# Side-chain replacements in a minibinder against a bacterial isomerase

The surface this binder covers on 5-carboxymethyl-2-hydroxymuconate Delta-isomerase from Chromobacterium is made mostly of loops, with a few helical residues from near the start of the chain. It includes a stretch rich in aspartate and two short loops that contain proline.

Target sequence: MPHCVIECSAEIAGHPDIDRLLHAVHEATDASGLFQGADIKVRLQSYDDFLVGGRDQDFVHITCHILAGRSDDQKGQLAERLVGAVCERLPGVQSISCEVRDMAPAAYRRRDKPQARG

Starting minibinder, 67 residues: DPYIEELLRRYAHIPAGPELAERIRNTGRILRERGPSLSEAEFQRYADKMVRTVLARHIRREARAAQ

In the starting design, the binder's second helix ran from the target's Arg55 to Asp58 segment across to target Pro91. Its third helix passed target Pro16, Glu11 and Asp49. Each variant below carried one replacement and was compared with the current lead, initially the starting design. All structures and binding effects were computed, and none has been tested by experiment.

1. What R61V did, basically, was reduce predicted binding. On the binder's third helix, Arg61 had formed salt bridges with target Asp49 and Asp56 and a hydrogen bond to the backbone of Phe50. The valine variant could not be placed reliably on the target. A short hydrocarbon side chain can supply none of those interactions, which probably explains the loss, and Arg61 stayed.

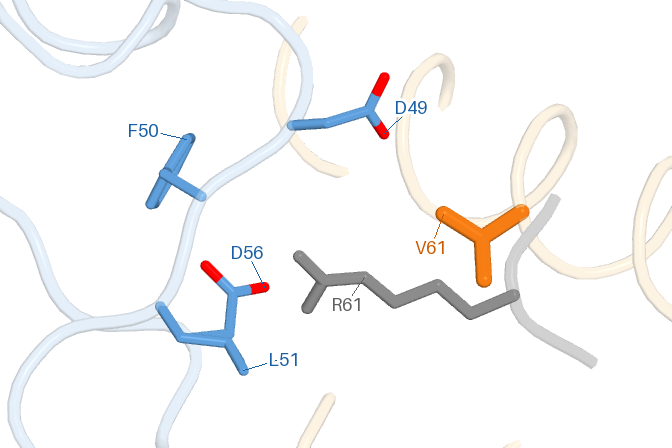
R61V, with the old side chain in gray, the new one in orange, and target Asp49, Phe50, Leu51 and Asp56 in blue. Dashes in these pictures mark polar contacts in a single prediction; the text goes by what most predictions agree on, which may be fewer bonds.

2. V54R made the binder bind worse in the prediction. Val54, on the third helix, had rested against target Glu11, and with arginine there was no dependable model of the complex. A positive charge beside a glutamate looks attractive, but binder Arg23 and Arg57 already paired with Glu11, so another arginine may have crowded them. Valine was kept.

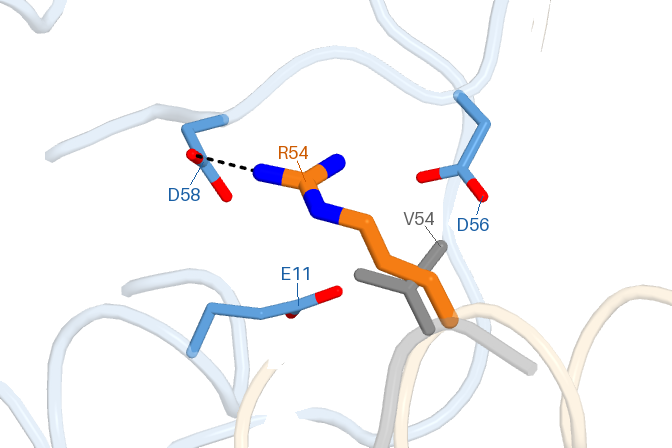
V54R beside target Glu11, Asp56 and Asp58.

3. Swapped into the current lead, L31H boosted predicted binding. Leu31, on the second helix, had touched target Pro16, whereas histidine lay against Pro91. Binder Thr27 gained a hydrogen bond to target Asp58, and binder Leu20 and Asn26 made new contacts, while Arg23 and Ile30 gave up some of theirs. The benefit may have come from this resettling of the helix as a whole. L31H was carried forward.

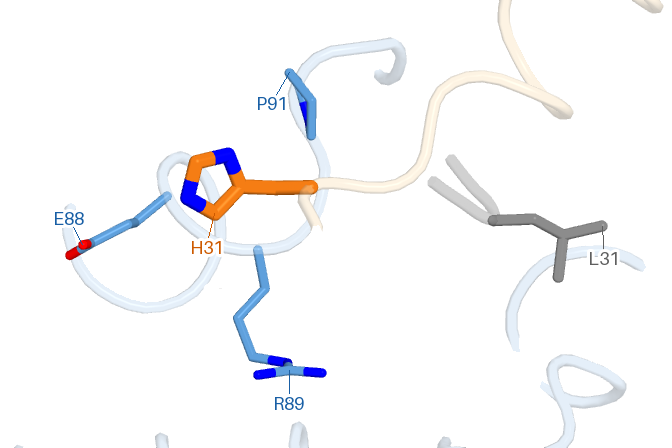
L31H with target Glu88, Arg89 and Pro91.

4. According to the prediction, L38K lowered affinity sharply. Leu38, in the loop between the binder's second and third helices, had leaned on target His15 and Pro16. The lysine variant had no well-defined bound position. Those rings probably suit a nonpolar partner better than a charged group that prefers water, and leucine remained.

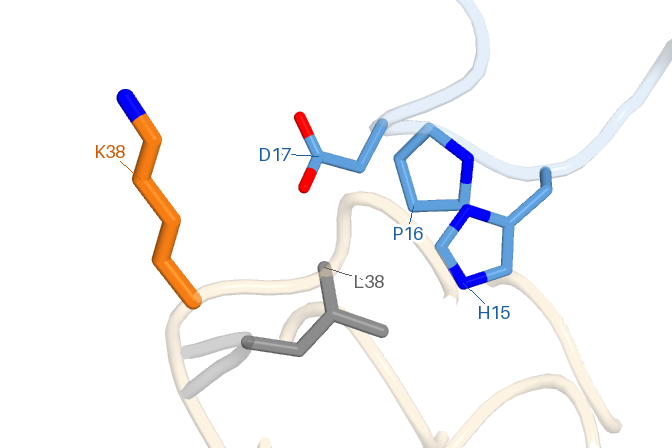
L38K near target His15, Pro16 and Asp17.

5. The call for R60K was that predicted binding stayed about flat. Arg60, on the third helix, had formed a salt bridge with target Asp49, while lysine made no lasting contact. That bridge seemed dispensable, perhaps because binder Arg61 also paired with Asp49. The current lead was unchanged.

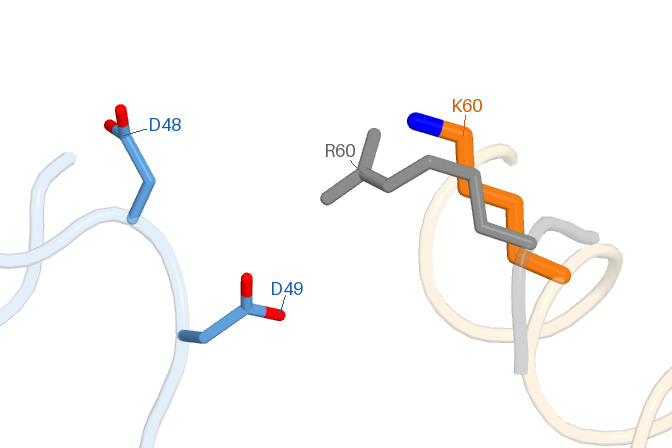
R60K beside target Asp48 and Asp49.

6. Variant R61Y was modeled as a weaker binder. Tyrosine preserved the hydrogen bond to the backbone of target Phe50, but traded the salt bridge with Asp49 for packing and a hydrogen bond. Together with the valine result, this suggests that the acidic loop favors a positive charge here, even over a neutral residue that can reach it. Arginine was retained.

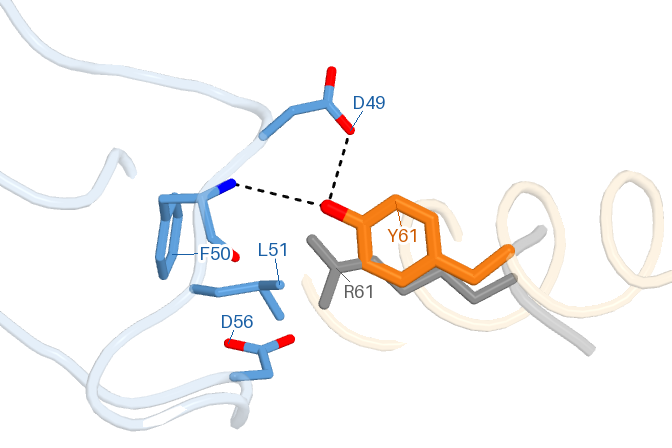
R61Y with target Asp49, Phe50, Leu51 and Asp56.

7. What E42R did was cut predicted binding severely. Glu42, on the third helix, had no persistent contact with the target, yet the arginine variant gave no trustworthy complex. The contacts do not explain this, although reversing the charge might have disturbed the already arginine-rich binder itself. The replacement was dropped.

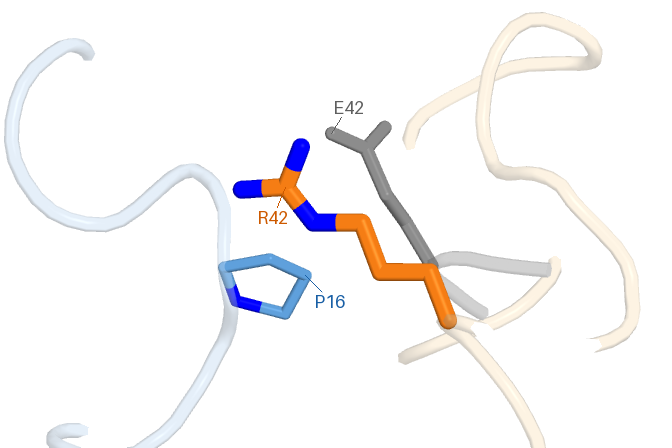
E42R shown with target Pro16.

8. E33R made the binder a poorer partner for the target in the prediction. Glu33, on the second helix, had sat near the like charge of target Glu88, and arginine instead lay against Pro91. Elsewhere, binder Thr27 lost its hydrogen bond to target Asp58, and binder Leu20 and Arg23 lost their packing against Asp56. These losses may have outweighed the new contacts and any relief from repulsion. Glu33 stayed.

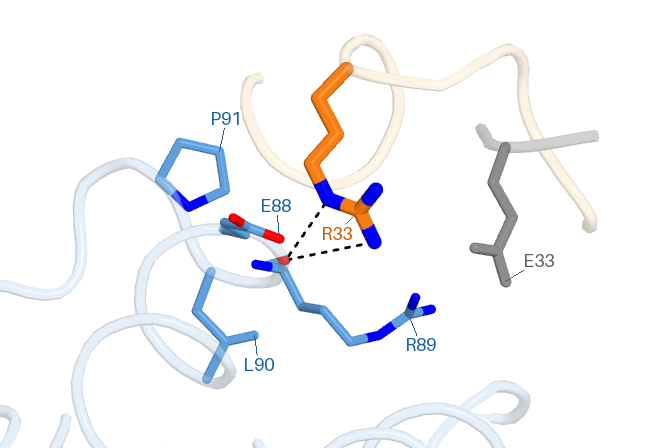
E33R beside target Glu88, Arg89, Leu90 and Pro91.

9. Introduced into the current lead, Y46E greatly impaired modeled binding. Tyr46, on the third helix, had covered target Gly14, His15 and Pro16 and hydrogen-bonded to the backbone of Glu11. With glutamate, the binder's placement became uncertain. A carboxylate is costly to shield from water and was probably a poor cover for this patch, so the lead kept its tyrosine.

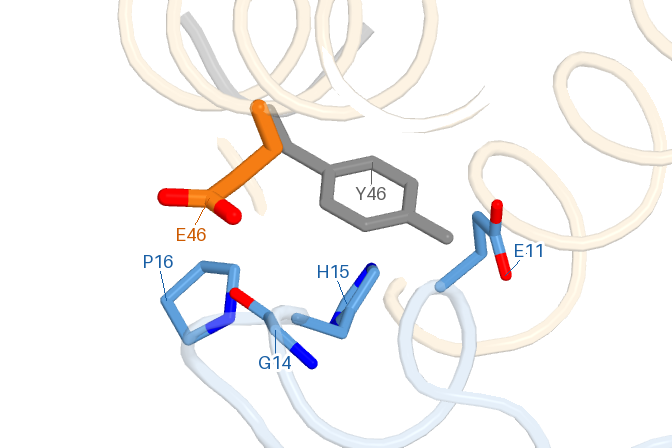
Y46E with target Glu11, Gly14, His15 and Pro16.

10. By the computed estimate, R57M lowered affinity steeply. From the third helix, Arg57 had bridged target Glu11 and Asp56, hydrogen-bonded to the backbone of Asp48 and rested on Phe50. No convincing complex emerged with methionine. It can mimic arginine's nonpolar stem but not its charged tip, which was probably what held these target segments to the binder. Arg57 remained.

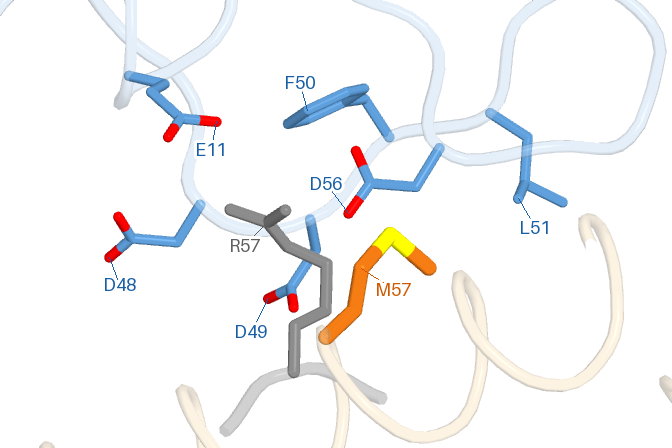
R57M among target Glu11, Asp48, Phe50 and Asp56.

11. For T27D, predicted binding was far down. Thr27, on the second helix, had touched target Asp58 and formed a hydrogen bond with it. The aspartate variant could not be positioned with confidence. Exchanging a neutral hydroxyl for a carboxylate would put negative charges face to face, a likely reason for the drop. Threonine was kept.

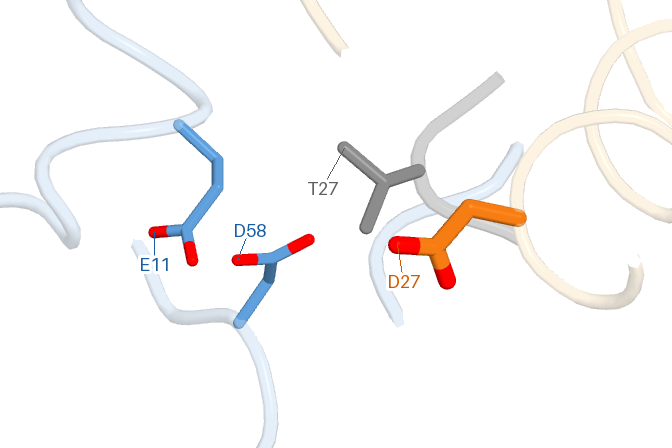
T27D near target Glu11 and Asp58.

12. Variant E19K behaved as a badly compromised binder in the prediction. Glu19, on the second helix, had lain against target Arg55 in a salt bridge, and the lysine variant found no reliable bound arrangement. Although much of this surface is acidic, the local partner is positive and would be expected to repel lysine. Glu19 stayed.

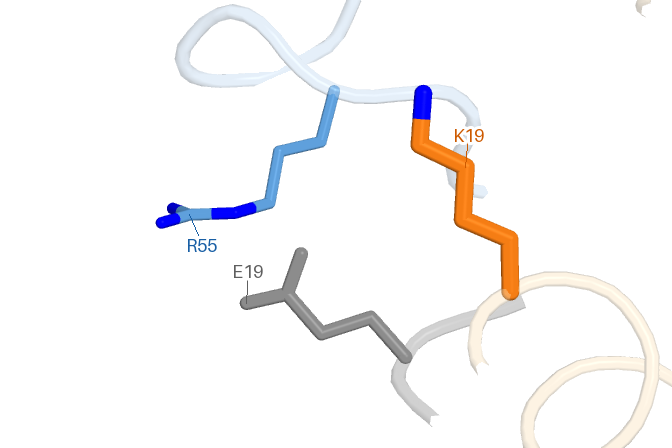
E19K beside target Arg55.

13. The effect of R29E was to reduce predicted binding. Arg29, on the second helix, had touched target Gly92, and glutamate touched both Gly92 and Pro91. Farther along the helix, however, binder Glu19 lost its salt bridge with target Arg55, and binder Leu20 and Arg23 no longer packed against Asp56. New backbone hydrogen bonds apparently did not make up the difference, and the replacement was set aside.

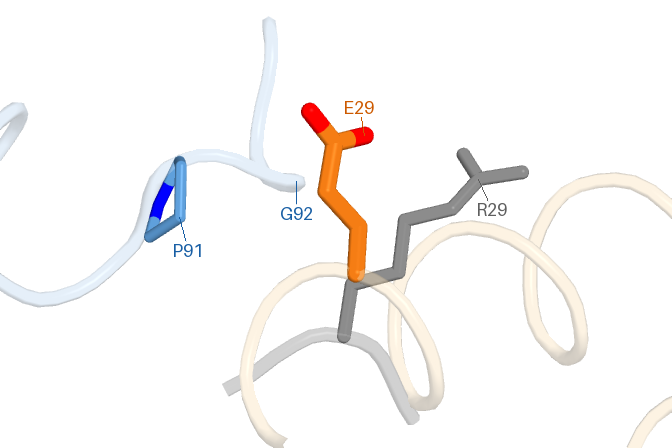
R29E with target Pro91 and Gly92.

14. With Y46L, the binder was predicted to bind much as before. Leucine still covered target His15 and Pro16, though it lacked tyrosine's contact with Gly14 and its hydrogen bond to the Glu11 backbone. Set beside Y46E, this suggests that the position mainly needs nonpolar bulk, with the ring and hydroxyl optional. The current lead kept Tyr46.

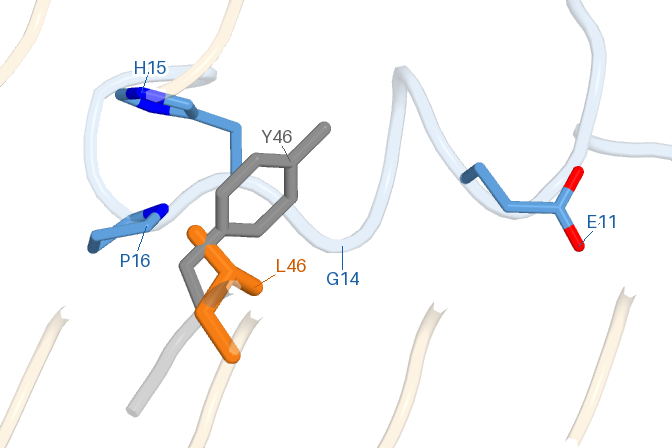
Y46L with target Glu11, Gly14, His15 and Pro16.

15. Swapped into the current lead, R34M greatly boosted predicted binding. Arg34, late in the second helix, had used only its backbone to hydrogen-bond with target Arg20. Methionine settled among target Ile12, His15, Ile18 and Leu90, a largely hydrophobic cluster that probably suits a flexible, uncharged side chain. Binder His31 also gained hydrogen bonds with target His15 and the backbone of Glu11, while binder Tyr46 lost its own bond to that backbone. R34M joined L31H in the lead.

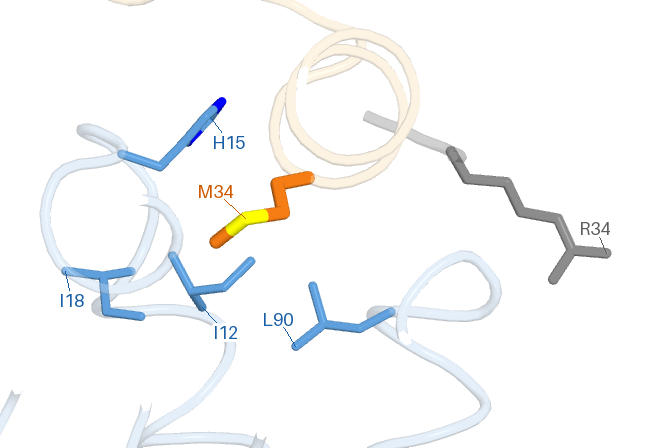
R34M with target Ile12, His15, Ile18 and Leu90.

16. According to the prediction, Y11N raised affinity. This position is on the binder's first helix, and neither tyrosine nor asparagine was in regular contact with the target. Binder Thr53 gained a hydrogen bond to target Glu11, while binder Leu38 lost touch with His15. The effect was presumably indirect, and the contacts leave its cause unclear. Y11N was carried forward.

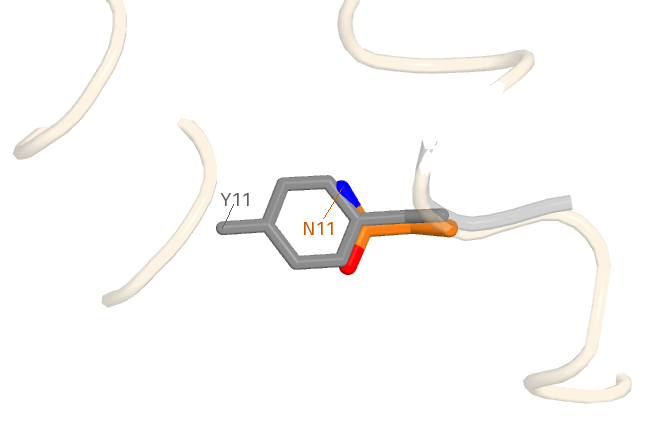
Y11N on the binder, with no target residue close enough to be drawn.

17. The call for L20I was essentially flat predicted binding. On the second helix, leucine and isoleucine alike only grazed target Asp56. They have the same size and differ in branching, which probably mattered little at so marginal a contact. Leu20 remained.

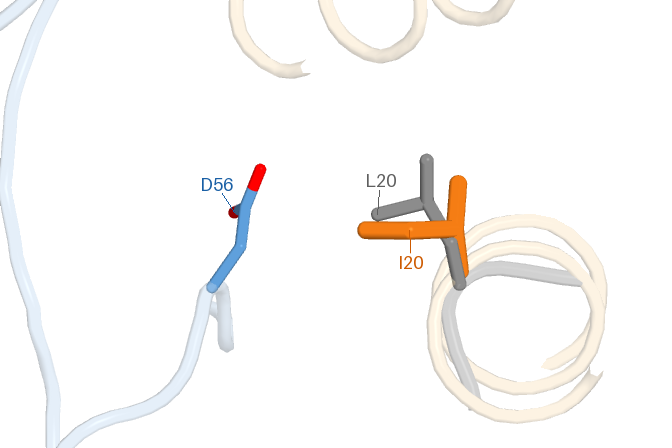
L20I near target Asp56.

18. Variant E19D was computed to be a weaker binder. Aspartate kept the salt bridge with target Arg55, and binder Tyr46 even gained contacts with target Gly14 and His15, so the contacts alone do not account for the decline. The shorter side chain may pair less comfortably, and aspartate is generally less favorable in a helix. Glutamate was retained.

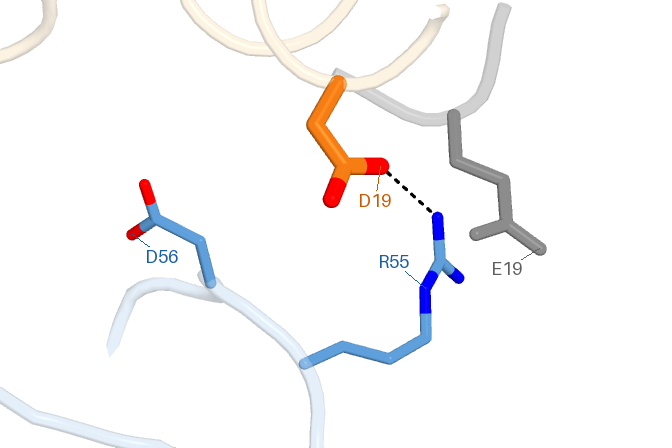
E19D beside target Arg55 and Asp56.

19. What R60Y did was reduce predicted binding drastically. In this lead, Arg60 only brushed target Asp48, and tyrosine found no consistent partner. Far away, binder Glu33 lost its packing against target Pro91 and its hydrogen bond to the Gly92 backbone, while binder Glu19 and Pro36 gained contacts. Since lysine had been tolerated earlier, losing the charge or adding a bulky ring may have shifted the binder, but the local contacts offer no clear explanation. Arg60 stayed.

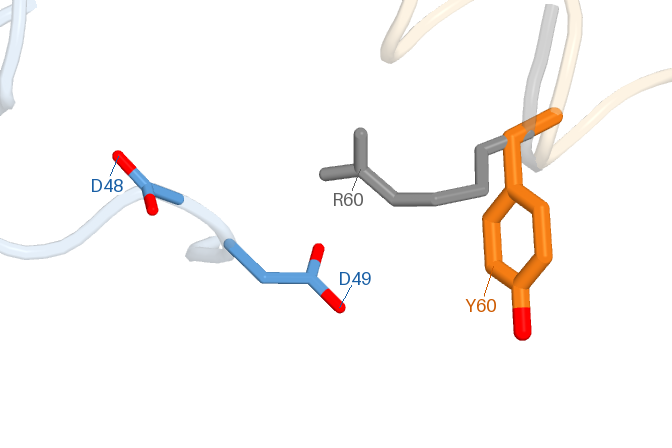
R60Y beside target Asp48 and Asp49.

The best design of the series combined L31H, R34M and Y11N. It was predicted to bind far better than the start, with a confidently modeled interface.

Final sequence: DPYIEELLRRNAHIPAGPELAERIRNTGRIHREMGPSLSEAEFQRYADKMVRTVLARHIRREARAAQ

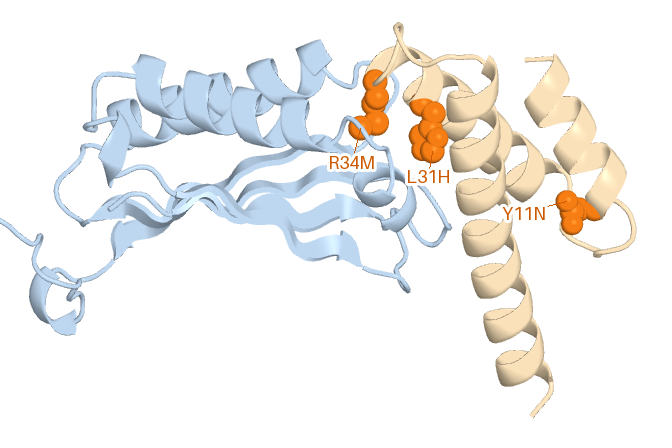
The final complex, with the target in pale blue, the binder in pale orange and the side chains that differ from the start as orange spheres.

The predictions favored a binder that matched this target's charges locally. Binder Arg57 and Arg61 carried the interface along the acidic loop, with Arg57 bridging target Glu11 and Asp56 and Arg61 pairing with Asp49. Binder Arg23 and Arg64 added salt bridges, though neither was varied. Glutamate at binder position 19 suited target Arg55 better than aspartate or lysine, and the neutral hydroxyl of binder Thr27 suited target Asp58.

Around the proline loops, the predictions mostly favored nonpolar side chains: methionine at binder position 34 against target Ile12, Ile18 and Leu90, and leucine at 38 with tyrosine or leucine at 46 over target Pro16. They also preferred histidine to leucine at binder position 31 and, away from the interface, asparagine to tyrosine at 11.

On this evidence, the changes to avoid are putting charge on the packing positions 38, 46 and 54, removing it from 57 or 61, placing an acid at 27 and placing tyrosine at 60. Charge reversals at binder positions 19, 29, 33 and 42 all lowered predicted binding too, even where the original residue had no lasting contact with the target.